# A nanobody against a helix-turn-helix transcriptional regulator

The target is a helix-turn-helix transcriptional regulator, or one domain of it: MQNLVCESRQALAWSQQRLADELGVSRQTIISIERGRFDPSLPLAFRLAATFGTTLEELFFPEQDASSSDASVPPSTSPQSQP

The starting nanobody, numbered sequentially along its chain: QVQLQESGGGLVQAGGSLRLSCAASGTGIRLAIVGWYRQAPGKERELVAGILRSGATGYADSVKSRFTISRDNAKNTVYLQMNSLKPEDTAVYYCAADIRRGGYERYWGQGTQVTVSS

This is the structural model for those sequences.
């Protein structure tokens, strides 16, 4: 699941350890979430959203991969952009 | 098509002030996370200041109390007020924004030069 945890933390100039301390988890847990190796539990995800002052949906979002939905491709149109 | 345009850079004497602007253009864009970064010659790019959609801000230790980041969501513009400038602040300054377009993508501006003379 894609997320903005790293970007949000960095924008606050927080270290991974500082965020870990804020949430009561290990620094390795923060690293794993940021790299997409570990999806946090729902309670942890809500605490992350609260920490950054945002909603769950703005912080975490499913990867939308269209690889299995190629049954109907919209026609490729190239309307000229005009000033 | 999303573009970020920095402005406000230039040459200033130590102790002076500059205000940088980063304006996002494009239809249907919403800035989520915006940051100002800088890169001096021979150094890696570093975060200077960041602002979340909530309005929460963060600053690098080297610029705390001298720089202020703010945002104007109606104009899709983020500002960096830089006061008490030092020669060490000399760098190319870049804005970066995370913008929602199905997922989130990070966009970078072209950069604006800030030169602080002693």
């Amino acid at each position: 699941m894609q997320n903005l945890v790293c970007e949000s933390r960095q924008a606050l100039a927080w270290s991974q350890q500082r965020l870990a301390d804020e949430l009561g988890v290990s620094r390795q847990t923060i690293i794993s979430i940021e790299r997409g190796r570990f999806d946090p539990s729902l309670p942890l995800a809500f605490r992350l959203a609260a920490t950054f002052g945002t909603t769950l949906e703005e912080l975490f979002f499913p990867e939308q991969d269209a690889s299995s939905s190629d049954a109907s491709v919209p026609p490729s149109t190239s309307p000229q952009s005009q000033p | 098509q999303v573009q970020l345009q920095e402005s406000g850079g230039g040459l200033v004497q130590a102790g002076g002030s500059l205000r940088l602007s980063c304006a996002a253009s494009g239809t249907g864009i919403r800035l989520a996370i915006v940051g100002w970064y800088r890169q001096a010659p021979g150094k890696e790019r570093e975060l200077v200041a960041g602002i979340l959609r909530s309005g929460a801000t963060g600053y690098a230790d080297s610029v705390k109390s001298r720089f202020t980041i703010s945002r104007d969501n109606a104009k899709n513009t983020v500002y960096l007020q830089m006061n008490s400038l030092k020669p060490e602040d000399t760098a190319v300054y870049y804005c970066a924004a995370d913008i929602r377009r199905g997922g989130y993508e990070r966009y970078w501006g072209q950069g604006t030069q800030v030169t602080v003379s002693s």

All structures and outcomes here are computed predictions, and none has been tested experimentally.

## CDR1 and CDR2 against the target's helices

Predicted affinity for the candidate carrying G50R and L52F falls sharply from that of the starting design. In the binder's original CDR2, G50 grazes target A11, while L52 packs against target S8, L12 and F52. The candidate cannot be placed reliably. Both replacements add bulk, so crowding is plausible, though either could be responsible.

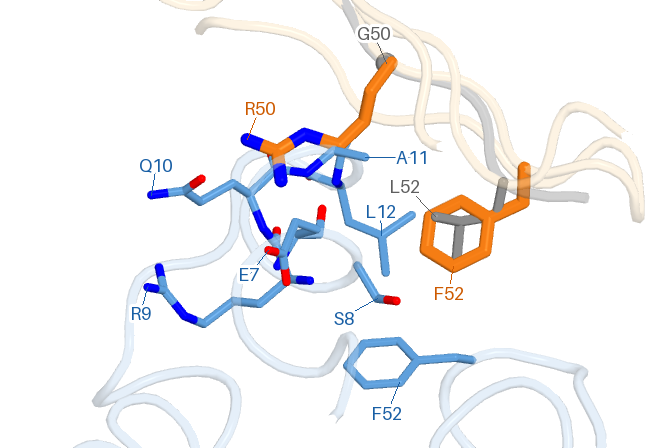
G50R and L52F laid onto the earlier pose near target S8, A11, L12 and F52, with old side chains gray, new ones orange and target residues blue. Throughout, dashed lines are the polar contacts of just the one model drawn; only those that persist from model to model count as bonds in the text.

I33L, applied to the starting design, yields a looser predicted binder. In CDR1, I33 rests against target L4, E7 and S8; with leucine, the docking becomes uncertain. The two side chains are hydrophobic isomers, which suggests that shape matters here, perhaps isoleucine's branch close to the backbone.

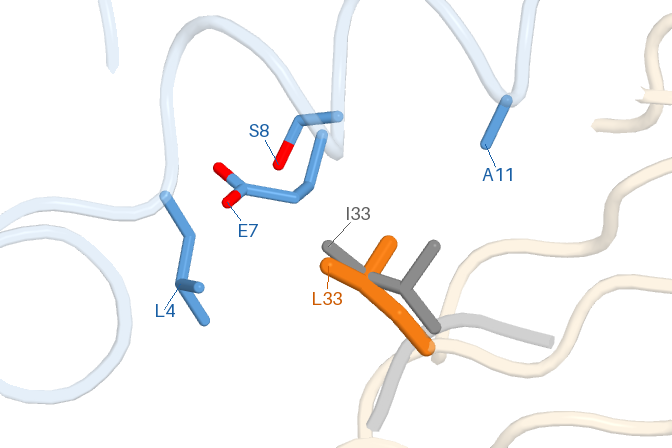
I33L beside target L4, E7, S8 and A11.

Our model suggests that L52F with G58P greatly hinders recognition of the target. Binder G58 originally skims target A11, L12 and A13, next to the patch that L52 covers. No dependable pose emerges. Proline restricts the backbone and phenylalanine needs more room than leucine, but their effects cannot be separated here.

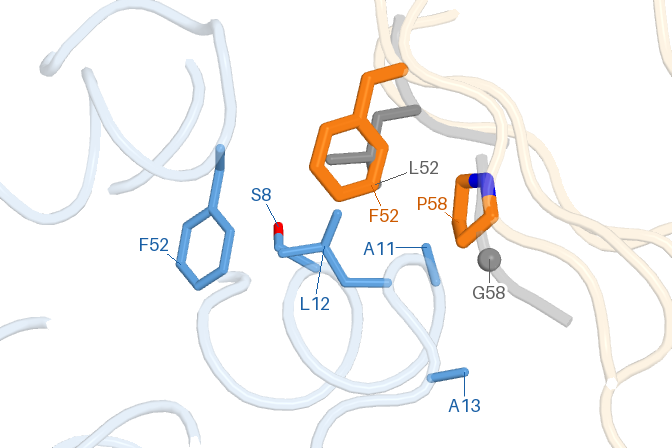
L52F and G58P with target S8, A11, L12, A13 and F52.

Following S54V and A56T, predicted binding is reduced. Binder S54 hydrogen-bonds to the backbone of target F52 and lies against target G53. Valine packs on target G53 and T54 but has no hydroxyl to make that bond. Binder T56 meets target L12 more fully than alanine does, while binder Y104 loses its hydrogen bond to target E58. The added packing apparently fails to repay the lost polar contacts.

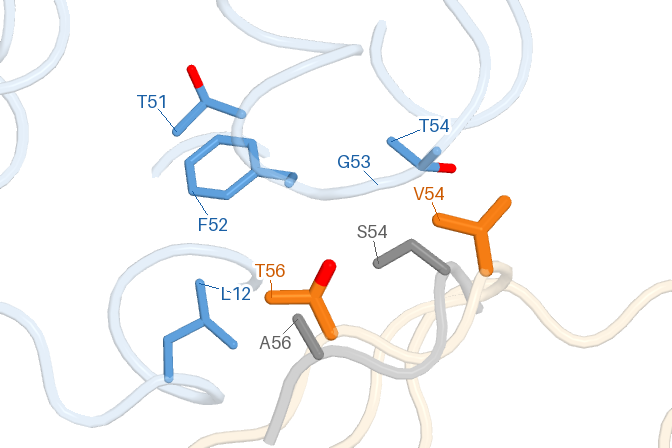
S54V and A56T among target L12, T51, F52, G53 and T54.

Predicted affinity for the candidate with I51V and L52M goes down. Binder I51 has only a glancing contact with target A11, whereas L52 is well seated on target S8, L12 and F52. The new pose is uncertain. Flexible methionine may fit that patch less well than leucine, although shortening the neighbouring isoleucine could also matter.

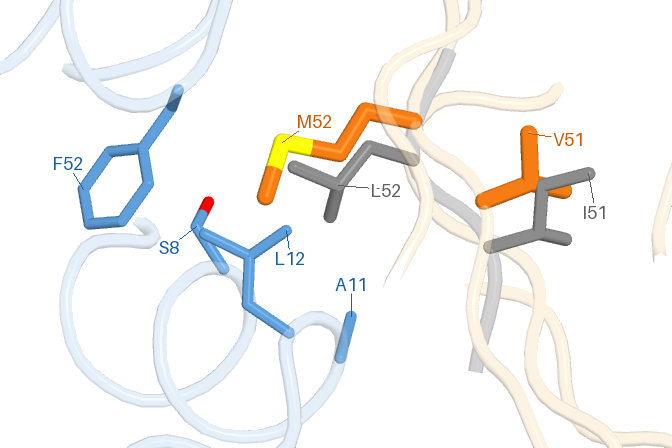
I51V and L52M near target S8, A11, L12 and F52.

G50V, applied alone to the starting design, yields a much looser predicted binder, with no reliable placement on the target. Glycine's contact with target A11 is slight, but its lack of a side chain may be what lets the two proteins approach closely.

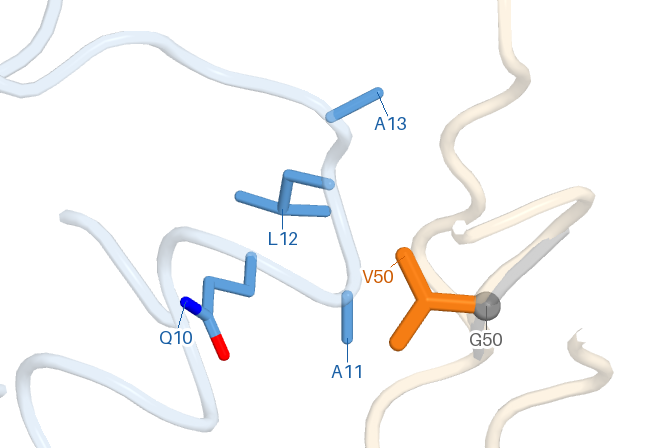
G50V laid onto the earlier pose beside target Q10, A11, L12 and A13.

Our model suggests that A56Q enhances recognition of the target. Alanine at this CDR2 position scarcely reaches target L12, while the longer glutamine packs against it and brings a polar amide to the interface. The extra reach probably helps. A56Q is carried forward in the best design so far.

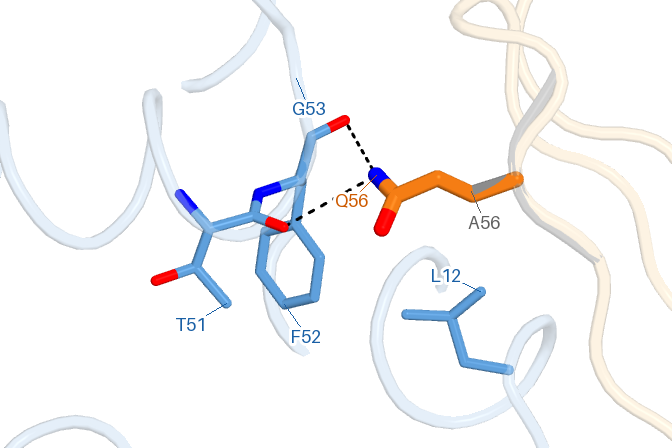
A56Q near target L12, T51, F52 and G53, with the old binder laid onto the new pose.

## CDR3 and the target's amino terminus

Following D98N and Y104V, predicted binding is greatly enhanced. Binder D98 presses a negative charge against target E7; neutral N98 only brushes target L4 and E7, which should relieve the repulsion. Binder Y104 packs on target L4 and F61 and hydrogen-bonds to target E58. Valine gives up that bond but keeps the packing and extends it to target Q2 and N3. Framework L47 also stops packing on target A11. Either replacement may supply the gain, and both join A56Q in the best design so far.

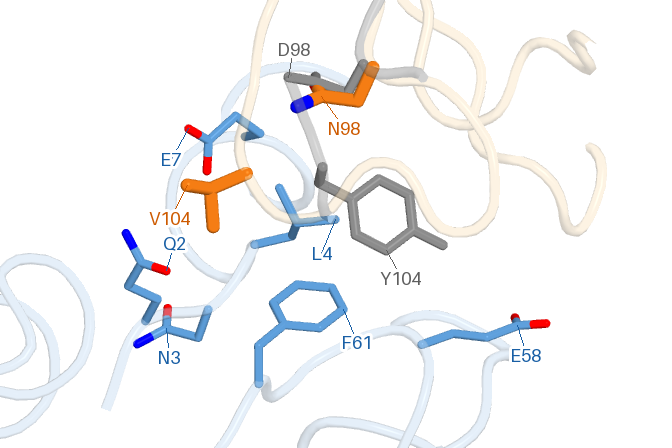
D98N and Y104V with target Q2, N3, L4, E7, E58 and F61.

Predicted affinity for the candidate adding G58S and G103R drops steeply. Binder G58 lightly touches target A11 to A13, and G103 in CDR3 does the same at target L4 and F61. With both replaced, the model finds no convincing pose. Either glycine may be supplying clearance or backbone freedom.

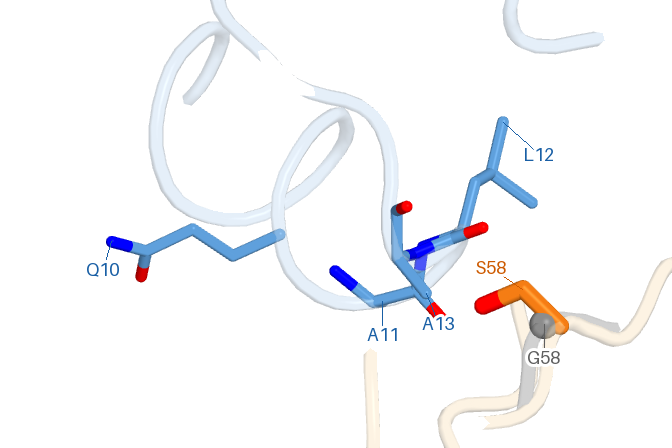
G58S laid onto the earlier pose beside target Q10, A11, L12 and A13.

## CDR2 and CDR3 around target L12 and L4

L52F, applied by itself to the best design so far, yields a far looser predicted binder. The ring keeps leucine's contacts with target S8, L12 and F52 and adds A11. However, two hydrogen bonds present in the best design so far disappear: one between the backbones of binder G50 and target A11, and one from binder Q56 to the backbone of target F52. The larger side chain seems to wedge CDR2 away from its polar partners.

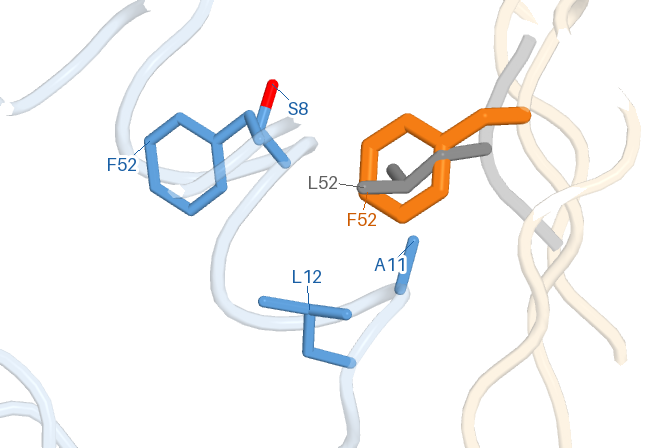
L52F against target S8, A11, L12 and F52.

Our model suggests that T57Q with V104N strongly hinders recognition. Binder T57 grazes target A11 and L12, and glutamine grazes only L12. Binder N104 still meets target L4 and F61 but loses valine's contacts with Q2 and N3. A new hydrogen bond from binder R100 to the backbone of target E57 does not compensate. Placing a polar amide on a hydrophobic patch is a likely cost, though T57Q may contribute.

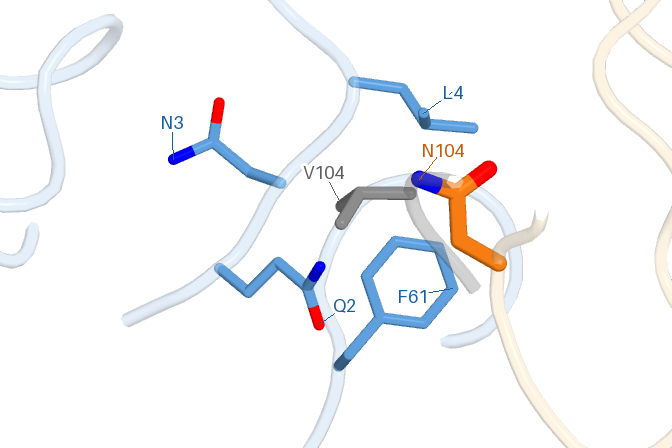
V104N near target Q2, N3, L4 and F61.

Following Q56T, predicted binding is greatly reduced. In the best design so far, Q56 hydrogen-bonds to the backbone of target T51 and F52, at the end of a helix, where carbonyl groups are typically free. Threonine packs on target L12 but makes neither bond. Contact with L12 thus appears insufficient, and glutamine's value probably lies in reaching the backbone with its amide.

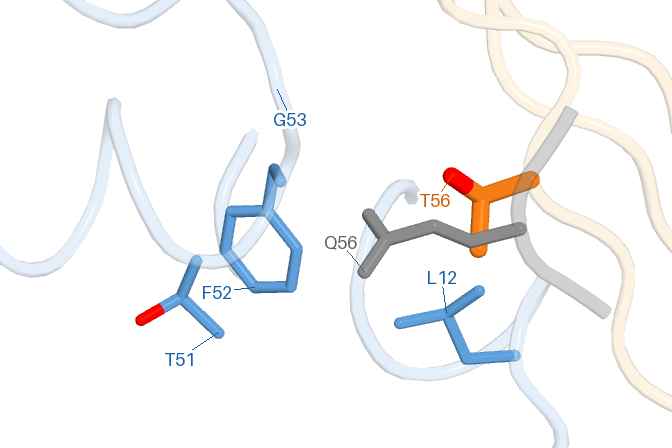
Q56T with target L12, T51, F52 and G53.

Predicted affinity for the G58Y candidate plunges. An aromatic ring replaces the binder glycine that skims target A11, L12 and A13, and the complex can no longer be modelled with confidence. This single replacement suggests there is little room here, in keeping with the paired proline and serine candidates.

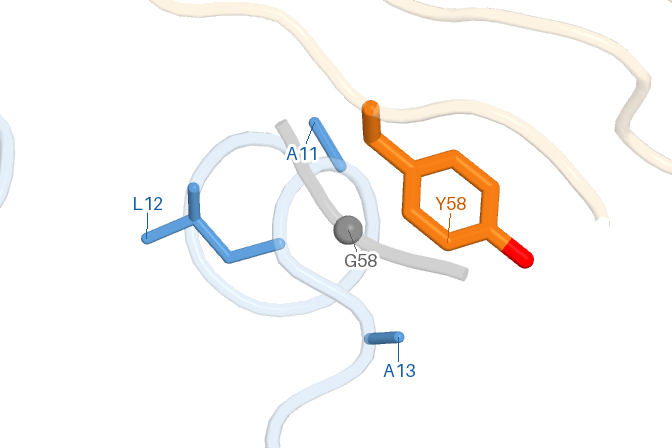
G58Y beside target A11, L12 and A13.

G50Y, applied to the best design so far, yields a much looser predicted binder without a trustworthy pose. Binder G50 lies close enough to target A11 for their backbones to hydrogen-bond. Tyrosine, like valine earlier, probably obstructs that approach.

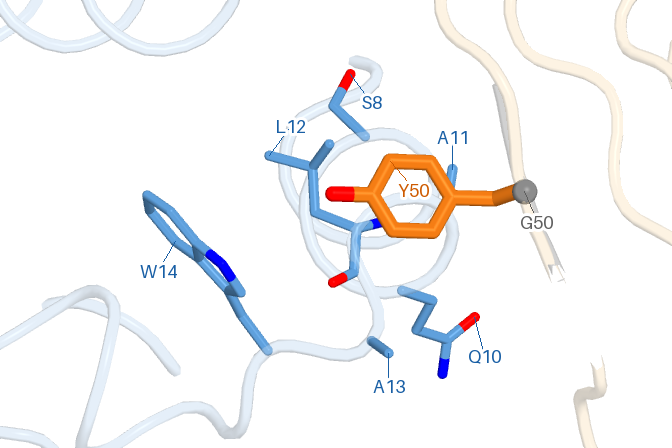
G50Y laid onto the earlier pose near target S8, Q10, A11, L12, A13 and W14.

Our model suggests that R53N with V104I hinders recognition. Binder R53 forms a salt bridge with target E58, which the shorter, neutral asparagine hardly reaches. Binder I104 retains target L4 and F61 but not Q2 and N3. Elsewhere in the binder, R30 gains a salt bridge to target E58 and L47 again packs on target A11. These gains appear not to offset the losses, which cannot be assigned to one replacement.

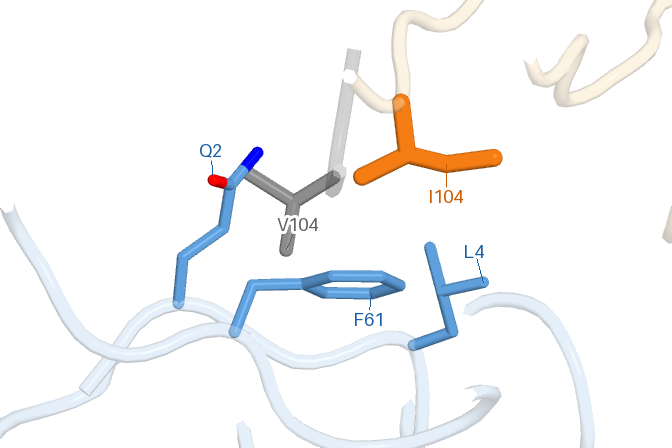
V104I near target Q2, L4 and F61, with the old binder laid onto the new pose.

Following G50A and G58D, predicted binding is severely reduced, and the pose is unresolved. Both binder glycines face the target around A11, with G50 making the backbone hydrogen bond. Even a methyl group may crowd position 50, but the charged aspartate at 58 could equally explain the result.

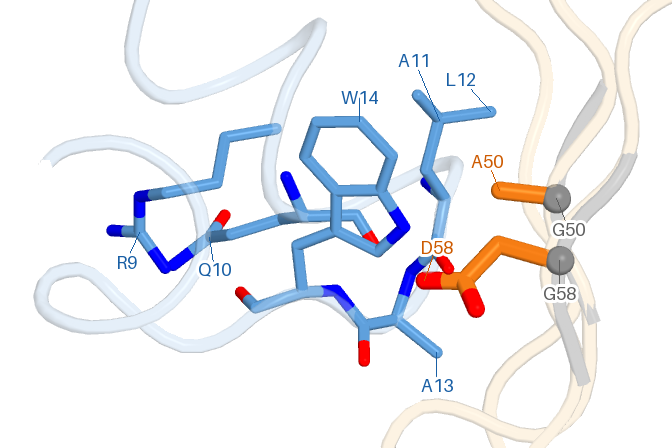
G50A and G58D laid onto the earlier pose along target R9 to W14.

## The interface as a whole

The best design overall carries A56Q, D98N and Y104V. It is predicted to bind far better than the starting nanobody, with a confidently modelled interface.

Its sequence: QVQLQESGGGLVQAGGSLRLSCAASGTGIRLAIVGWYRQAPGKERELVAGILRSGQTGYADSVKSRFTISRDNAKNTVYLQMNSLKPEDTAVYYCAANIRRGGVERYWGQGTQVTVSS

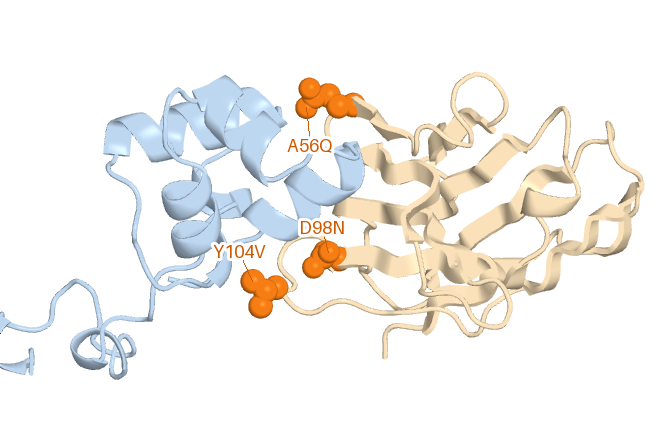
The whole final complex, with the target pale blue, the binder pale orange and side chains that differ from the start as orange spheres.

The predictions favor closely fitted aliphatic side chains on the binder: I33 against target L4, E7 and S8, L52 against target S8, L12 and F52, and V104 against target Q2, N3, L4 and F61. Leucine at 33 and phenylalanine at 52 each weaken predicted binding on their own. Support for valine at 104 comes only from paired replacements.

Among polar contacts, the predictions favor glutamine at binder position 56, long enough to hydrogen-bond to the backbone of target T51 and F52. The best design keeps binder R53 and R100 in salt bridges with target E58, and has neutral N98 in place of an acid beside target E7, though none of these is tested in isolation. Binder L47, S54 and R106 add packing on target A13, G53 and E7, respectively.

Finally, the predictions favor glycine at binder positions 50 and 58, facing target A11 to A13. Every candidate with a side chain at either position fares much worse, so bulk there is the clearest thing to avoid.